# A nanobody against signal peptidase I

How do you grip a surface where aromatic and aliphatic side chains lie beside arginines? Greasy groups favor burial, while charges need water or a partner. That is the problem posed by this patch of strands and loops on signal peptidase I from a Euryarchaeota archaeon.

Here is the target: MFPFTRFRVEDESMRPTLEPGDYVLVNRWAYRFQSPKRGDLVVVRDPEALDRFLVKRVSDATGPTEVRLAGDNRIASRDSRAFGPVPLERIVGKVWIRLKR

And the starting nanobody: QWQLVESGGGLVQAGGSLRLSCTASGFTDSDYIEGWYRQTAGNEREWVAFINSSGRTVYADSVKGRFTISRDNAKNTVYLQMNSLKPEDTAVYYCAAFRIFGDSESWGQGTPVTVSS

The predicted pose of the binder on its target:
């Protein structure tokens, strides 16, 4: 099926890389055959509210089953500094393109 | 409505090359993604490569470095240059197009590619 999904950027945690109101196009199949790498921009299910999604950057990918996440806007980001590492299963996919709206 | 017509499939020996073409007709949209899927017998379709309207590309890991997607806007045609072909590249290749801000998608009928060892 189509491997891309749109997500709307809703918070400021990824400024200046992403702005609220932007969309990202996410490749849901990016990690079928390779692990996430440090620096990848990803959409994940929020570890503290599984019906919500976050856009974050992979800050550490050395573990075999998990990653650590950080927002580019560190002051405005709830990320692995707060909720710890995130299992790979929570990663929806890798951001391919930013769509300004 | 978009209509997509693929061509360029065929039989080729391993290590060989083919170029697939996908010509769109019906209308032009500035916010679209075009690309290729492939399907082997008994399996789901898998994505191969995509290109957006600004020329940004993305490739499946299994084809990176061997396949190149490109677009000729004047001809409304997307190409998939397939080099260093392997038997596991044998599949029916489908052209697909999607509007980014909509639910519309179009598929071609498929063009078979066979890579013999």
């Amino acid at each position: 099926m189509f491997p891309f999904t749109r997500f709307r950027v809703e918070d400021e945690s990824m400024r200046p890389t992403l702005e609220p109101g932007d969309y990202v196009l996410v490749n849901r199949w990016a990690y079928r055959f390779q692990s996430p790498k440090r620096g990848d921009l990803v959409v994940v299910r929020d570890p503290e509210a599984l019906d919500r999604f976050l856009v974050k950057r992979v800050s550490d990918a050395t573990g075999p089953t998990e990653v650590r996440l950080a927002g580019d806007n560190r002051i405005a980001s709830r990320d692995s500094r707060a909720f710890g590492p995130v299992p790979l299963e929570r990663i929806v996919g890798k951001v391919w393109i930013r769509l300004k709206r | 409505q978009w209509q997509l017509v693929e061509s360029g499939g065929g039989l080729v020996q391993a290590g060989g090359s083919l170029r697939l073409s996908c010509t769109a007709s019906g209308f032009t949209d500035s916010d679209y993604i075009e690309g290729w899927y492939r399907q082997t017998a008994g399996n789901e379709r898998e994505w191969v490569a995509f290109i957006n309207s600004s020329g940004r590309t993305v490739y499946a890991d299994s084809v990176k470095g061997r396949f190149t997607i490109s677009r000729d806007n004047a001809k409304n045609t997307v190409y998939l240059q397939m080099n260093s072909l392997k038997p596991e590249d044998t599949a029916v290749y489908y052209c697909a197009a999607f509007r980014i801000f909509g639910d519309s998608e179009s598929w071609g009928q498929g063009t078979p590619v066979t890579v013999s060892s």

All structures and outcomes here are computed, not measured. Numbering runs sequentially along each chain, and residues are the binder's unless assigned to the target. Each trial alters the best design so far, which we call the parent.

## CDR2 and the strand it faces

Trial 1 puts tyrosine in place of Arg56 in CDR2 and valine in place of Phe98 in CDR3. This variant should bind less tightly than the parent, by prediction. Arg56 hydrogen-bonds to the backbone of target Trp96 and lies against target Ile97, while Phe98 meets target Phe2. The variant cannot be placed reliably, so we cannot say which change matters.

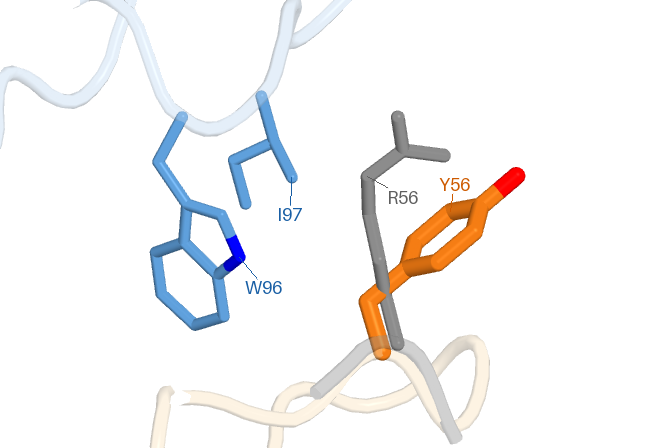
Tyrosine in place of Arg56 near target Trp96 and Ile97, with the old side chain gray, the new orange and the target blue. Each close-up shows one of several predicted models, with close polar atoms joined by dashes; some don't hold up in repeat predictions, and the text doesn't count them.

Trial 2 puts serine in place of Asn52 and leucine in place of Val58, both in CDR2. With the parent as baseline, the pair raises predicted affinity. Leu58 keeps valine's contact with target Trp96 and also reaches target Phe4. Ser52 settles against target Ile97, which asparagine only grazes. Better packing is a plausible reason, and both changes carry forward.

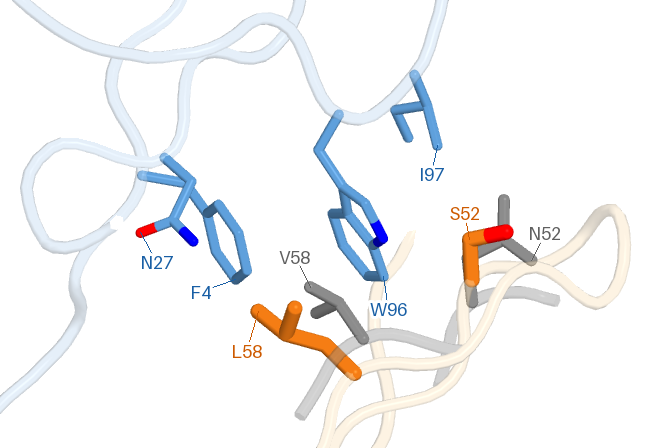
Leucine in place of Val58 and serine in place of Asn52, with target Phe4, Asn27, Trp96 and Ile97.

## CDR1 and CDR3

Trial 3 puts arginine in place of Asp31 and threonine in place of Ile33, both in CDR1. Afterwards, the modelled hold is far looser than the parent's. Asp31 is peripheral, but Ile33 nestles among target Phe2, Phe4, Leu25 and Trp96. A hydroxyl probably suits that hydrophobic cluster poorly, though we have no dependable pose to check.

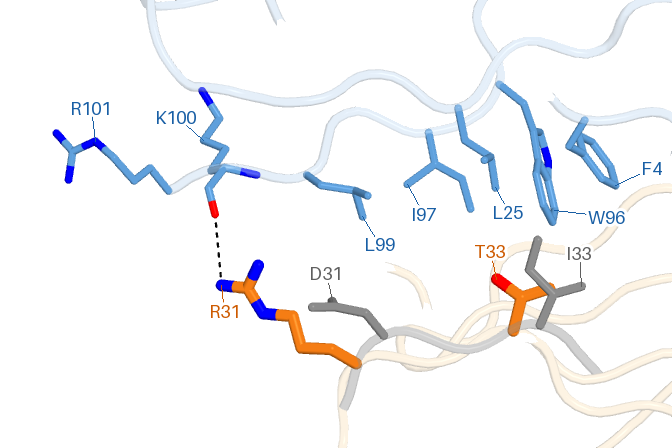
Threonine in place of Ile33 and arginine in place of Asp31, with target Phe4, Leu25, Trp96 and Arg101.

Trial 4 puts valine in place of Glu34 in CDR1, arginine in place of Ser54 in CDR2, and leucine in place of Phe98. This variant is expected to bind less tightly than the parent. Position 34 makes no lasting contact, Arg54 merely brushes target Arg98, and Leu98 still meets target Phe2. Ala96 and Glu105 gain contact with that ring, while Ser52 leaves target Ile97. No clear cause emerges.

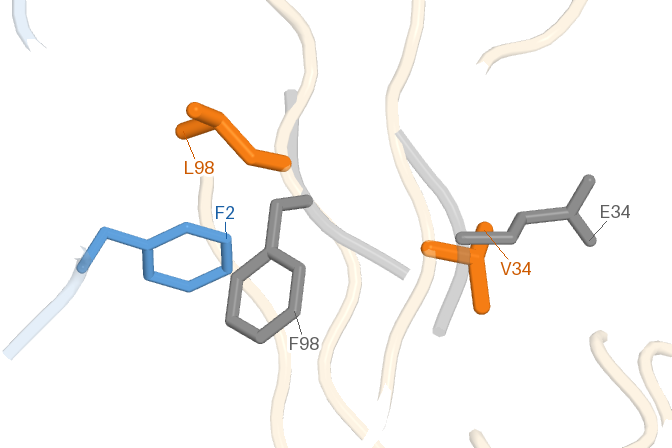
Leucine in place of Phe98 and valine in place of Glu34, with target Phe2.

Trial 5 puts glycine in place of Asp31 and valine in place of Phe101 in CDR3. Computed affinity is far below the parent's. The Phe101 ring rests on target Arg6, Tyr23 and Leu99. Valine may be too short to span them, and glycine may loosen CDR1, but the variant's position is uncertain.

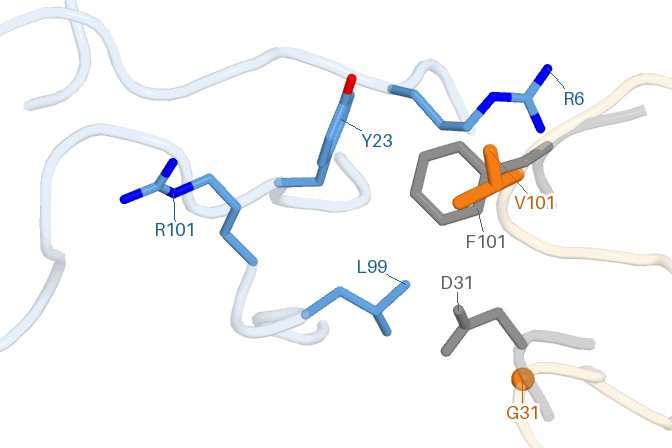
Valine in place of Phe101 and glycine in place of Asp31, with target Arg6, Tyr23, Leu99 and Arg101.

Trial 6 puts leucine in place of Ile33 and, in CDR3, histidine in place of Phe98 and valine in place of Ile100. The prediction is tighter binding than the parent's. All three keep their partners, including the backbone hydrogen bond from position 100 to target Arg6. Elsewhere, Asp103 gains a salt bridge to that arginine, Trp47 meets target Pro3 and Leu58 meets target Asn27, while Tyr37 loses its hydrogen bond to target Met1. This suggests a subtle reseating. All three changes carry forward.

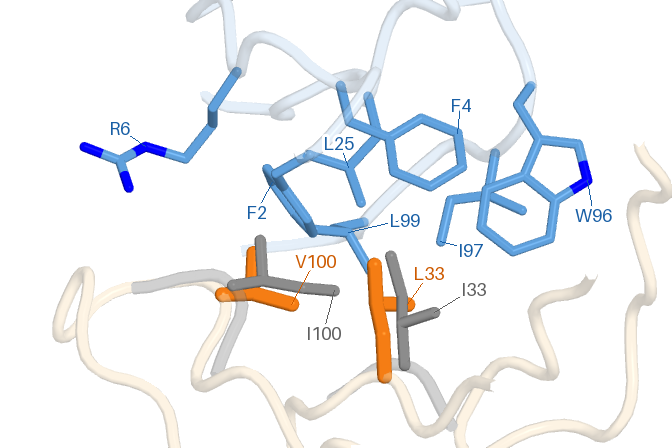
Leucine in place of Ile33 and valine in place of Ile100, with target Phe2, Phe4, Arg6, Leu25, Trp96 and Leu99.

## The aromatic cluster and its charged rim

Trial 7 puts isoleucine in place of Ser52 and phenylalanine in place of Arg56. Relative to the parent, this sharply lowers predicted affinity. No trustworthy pose results. Phenylalanine cannot supply arginine's side-chain hydrogen bond, and isoleucine may crowd a spot where serine just skims target Trp96 and Ile97.

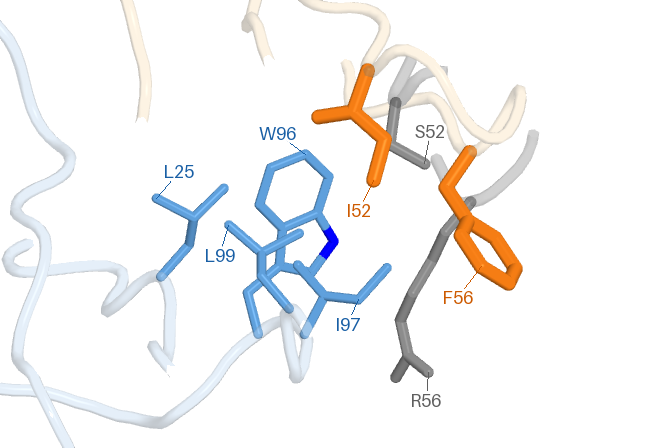
Isoleucine in place of Ser52 and phenylalanine in place of Arg56, near target Trp96 and Ile97.

Trial 8 puts tyrosine in place of Asp31 and leucine in place of Asp103 in CDR3. The binder is then predicted to hold on far more loosely. In the parent, Asp31 forms a salt bridge with target Arg101, and Asp103 with target Arg6. Losing both charges may explain the result, though the new geometry is unresolved.

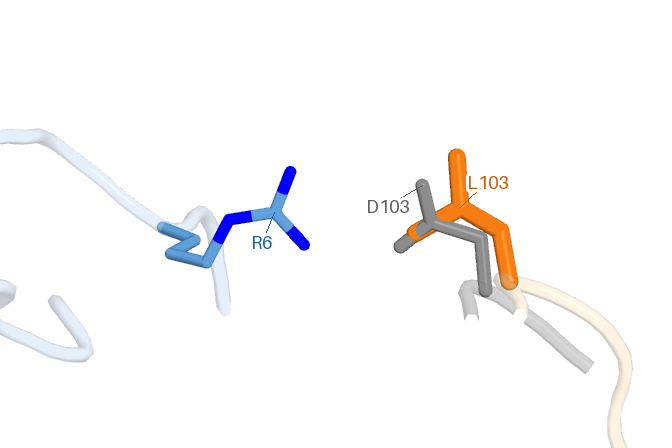
Leucine in place of Asp103, laid onto the parent's pose beside target Arg6.

Trial 9 puts leucine in place of Phe50 in CDR2 and isoleucine in place of Arg56. We expect much weaker binding than the parent's. Phe50 touches target Phe2, Pro3, Phe4 and Trp96, and leucine keeps only the latter two. Ile56 preserves the packing but drops the hydrogen bond. Either loss could contribute.

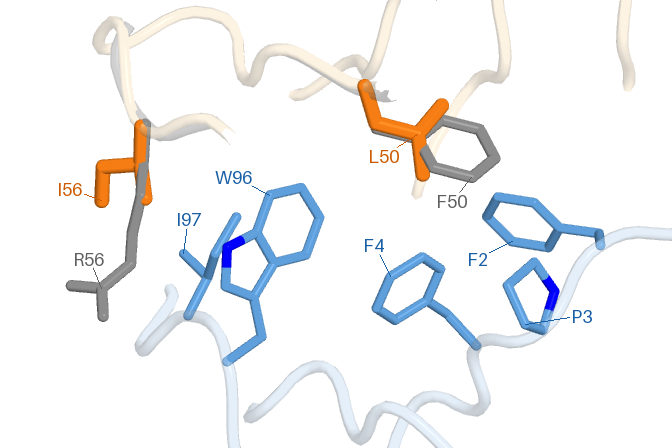
Leucine in place of Phe50 and isoleucine in place of Arg56, with target Phe2, Pro3, Phe4, Trp96 and Ile97.

Trial 10 puts lysine in place of Leu33 and leucine in place of Asp103. Modelled affinity falls far below the parent's. Lacking a credible pose, we infer two costs: a charge inside the hydrophobic cluster, and no salt bridge to target Arg6.

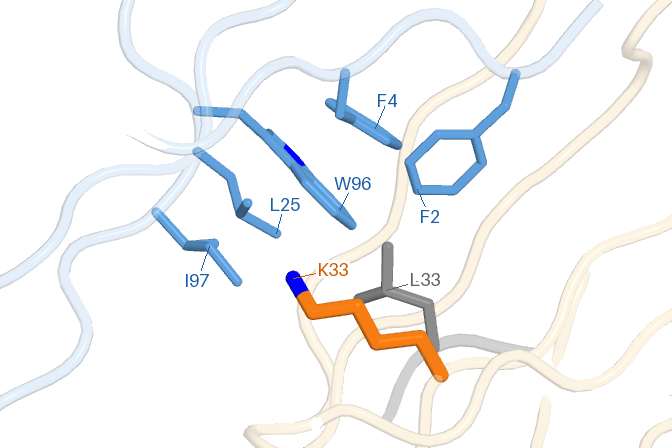
Lysine in place of Leu33, laid onto the parent's pose among target Phe2, Phe4, Leu25 and Trp96.

Trial 11 puts isoleucine in place of Leu33 and asparagine in place of Ser52, restoring two starting residues. By computation, it should bind far less tightly than the parent. Both residues are accommodated in the starting complex, yet here no convincing arrangement appears. Isoleucine earlier reaches the same partners as leucine, so contacts do not explain the drop.

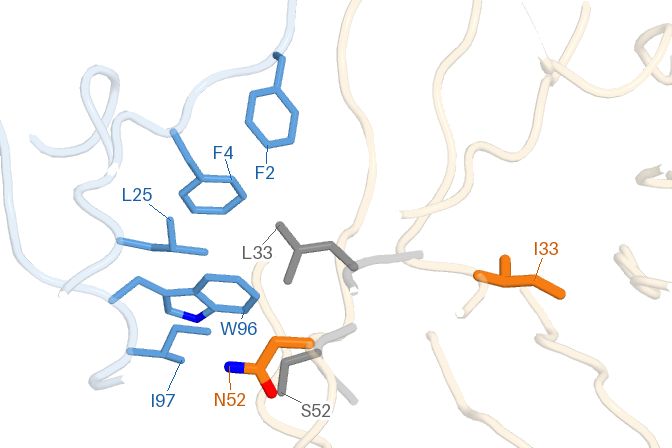
Isoleucine in place of Leu33 and asparagine in place of Ser52, laid onto the parent's pose near target Phe4, Leu25, Trp96 and Ile97.

Trial 12 puts leucine in place of Arg56 and aspartate in place of neighboring Thr57. Against the parent, the pair greatly lowers expected affinity. Both hydrogen bonds to target Trp96 disappear, along with position 56's contact with target Ile97 and the distant Asp103 salt bridge. CDR2 may be slipping off the strand.

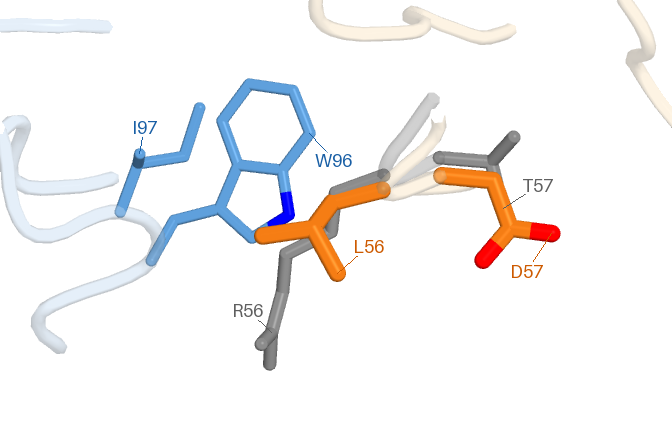
Leucine in place of Arg56 and aspartate in place of Thr57, with target Trp96 and Ile97.

Trial 13 puts tryptophan in place of Ser52, isoleucine in place of Arg56 and glycine in place of Thr57. The predicted grip becomes far looser than the parent's. Added bulk and a more flexible backbone could disturb the hydrogen bonding to target Trp96, but the pose is too uncertain to tell.

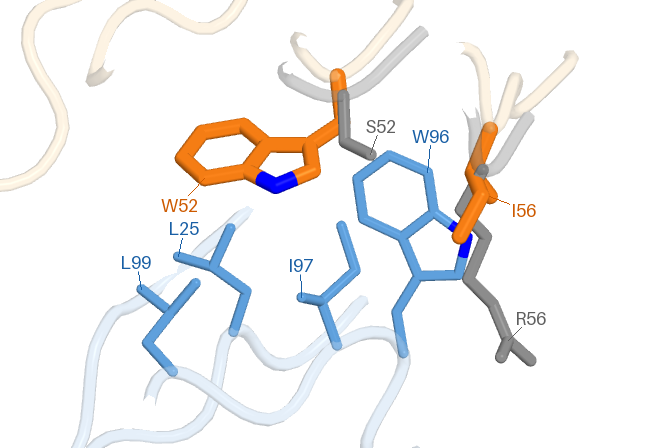
Tryptophan in place of Ser52 and isoleucine in place of Arg56, with target Leu25, Trp96, Ile97 and Leu99.

Trial 14 puts valine in place of Glu34 and glutamate in place of Arg56. This variant is predicted to bind more tightly than the parent. Glu56 lies against target Trp96 and Ile97 without arginine's hydrogen bond, so that bond appears dispensable. An acid may suit this arginine-bearing surface, or Val34, which has no steady target contact, may help the fold. The trial cannot separate them, and both carry forward.

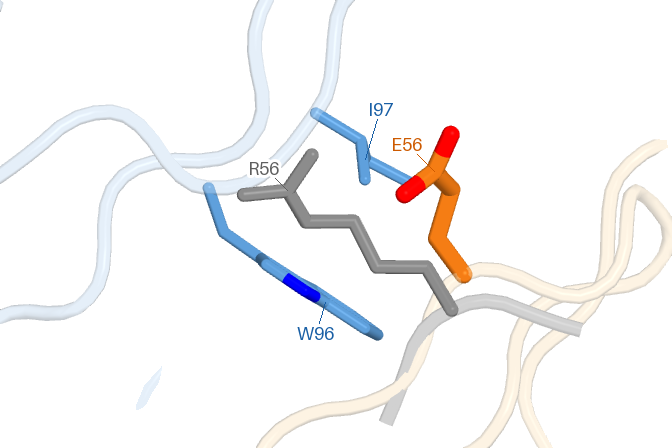
Glutamate in place of Arg56, beside target Trp96 and Ile97.

## The patches around target Tyr23 and Leu25

Trial 15 puts aspartate in place of Glu56 and histidine in place of Phe101. Computed affinity is lower than the parent's. Asp56 keeps the same partners. His101 retains target Tyr23 and Leu99 but loses target Arg6 and Arg101, and Val100 leaves target Leu25. The smaller, more polar ring seemingly covers this patch less well.

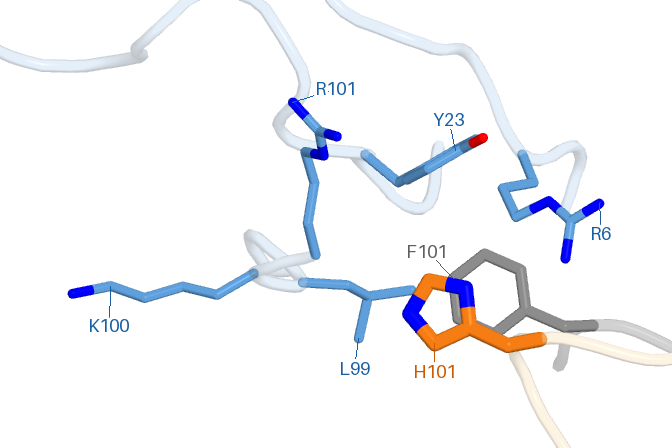
Histidine in place of Phe101, with target Arg6, Tyr23, Leu99 and Arg101.

Trial 16 puts valine in place of Leu33 and aspartate in place of Phe101. Binding is expected to be far weaker than the parent's. Val33 no longer reaches target Phe4 or Leu25, and Asp101 only grazes target Arg6, despite their opposite charges. Arg45 also loses its backbone hydrogen bond to target Met1, and Leu58 leaves target Asn27. Both patches look underfilled.

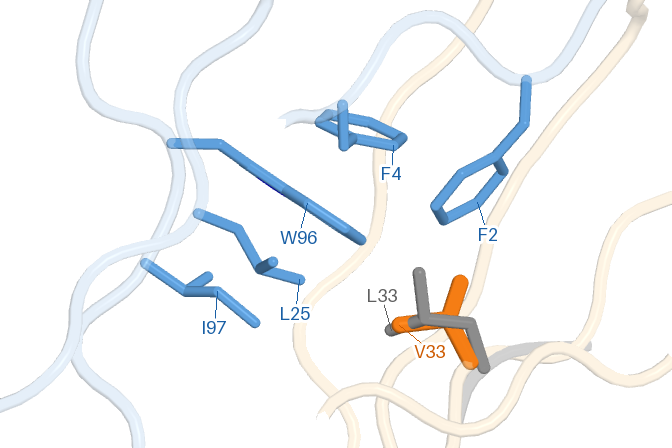
Valine in place of Leu33, with target Phe2, Phe4, Leu25 and Trp96.

Trial 17 puts isoleucine in place of Leu33 and phenylalanine in place of Glu56. With the parent as baseline, this lowers predicted affinity. Both positions keep their partners, and Tyr37 gains contact with target Met1, so the contacts offer no explanation. Side-chain branching or the lost charge might matter.

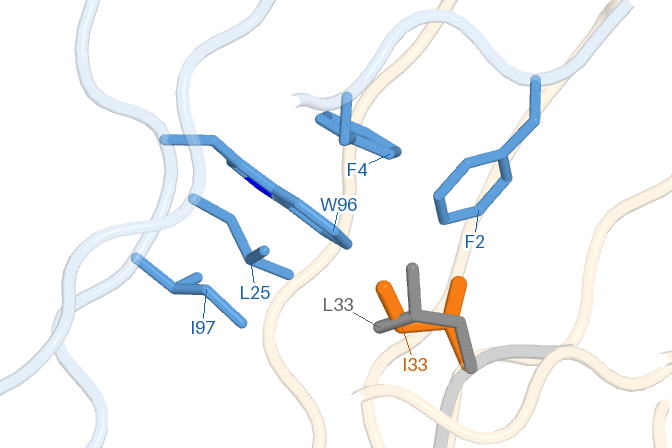
Isoleucine in place of Leu33, with target Phe2, Phe4, Leu25 and Trp96.

## The whole interface

The best design comes from trial 14. It carries Leu33, Val34, Ser52, Glu56, Leu58, His98 and Val100, and is predicted to bind far better than the start, with a confidently modelled interface.

Its sequence: QWQLVESGGGLVQAGGSLRLSCTASGFTDSDYLVGWYRQTAGNEREWVAFISSSGETLYADSVKGRFTISRDNAKNTVYLQMNSLKPEDTAVYYCAAHRVFGDSESWGQGTPVTVSS

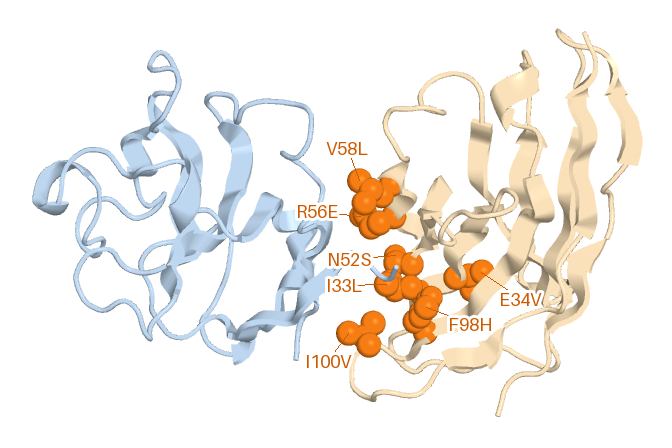
The final complex, with the target pale blue, the binder pale orange and side chains that differ from the start as orange spheres.

So what does this target want? Changes always come in groups here, so single-position preferences are inferences. The predictions favor hydrophobic cover for target Phe2, Phe4, Leu25 and Trp96, supplied by leucines at 33 and 58 and phenylalanine at 50, with Trp47 and His98 alongside. They favor phenylalanine at 101, spanning target Tyr23, Leu99 and the nearby arginines. Backbone hydrogen bonds from Arg45, Thr57 and Val100 frame this packing.

At the edges, they favor a small residue at 52, glutamate at 56 together with Val34, and keeping the aspartates at 31 and 103, although their salt bridges are not seen in the final model. They disfavor polar or shorter side chains at 33 and 101, bulk at 52, and combinations that make 56 hydrophobic or replace Thr57.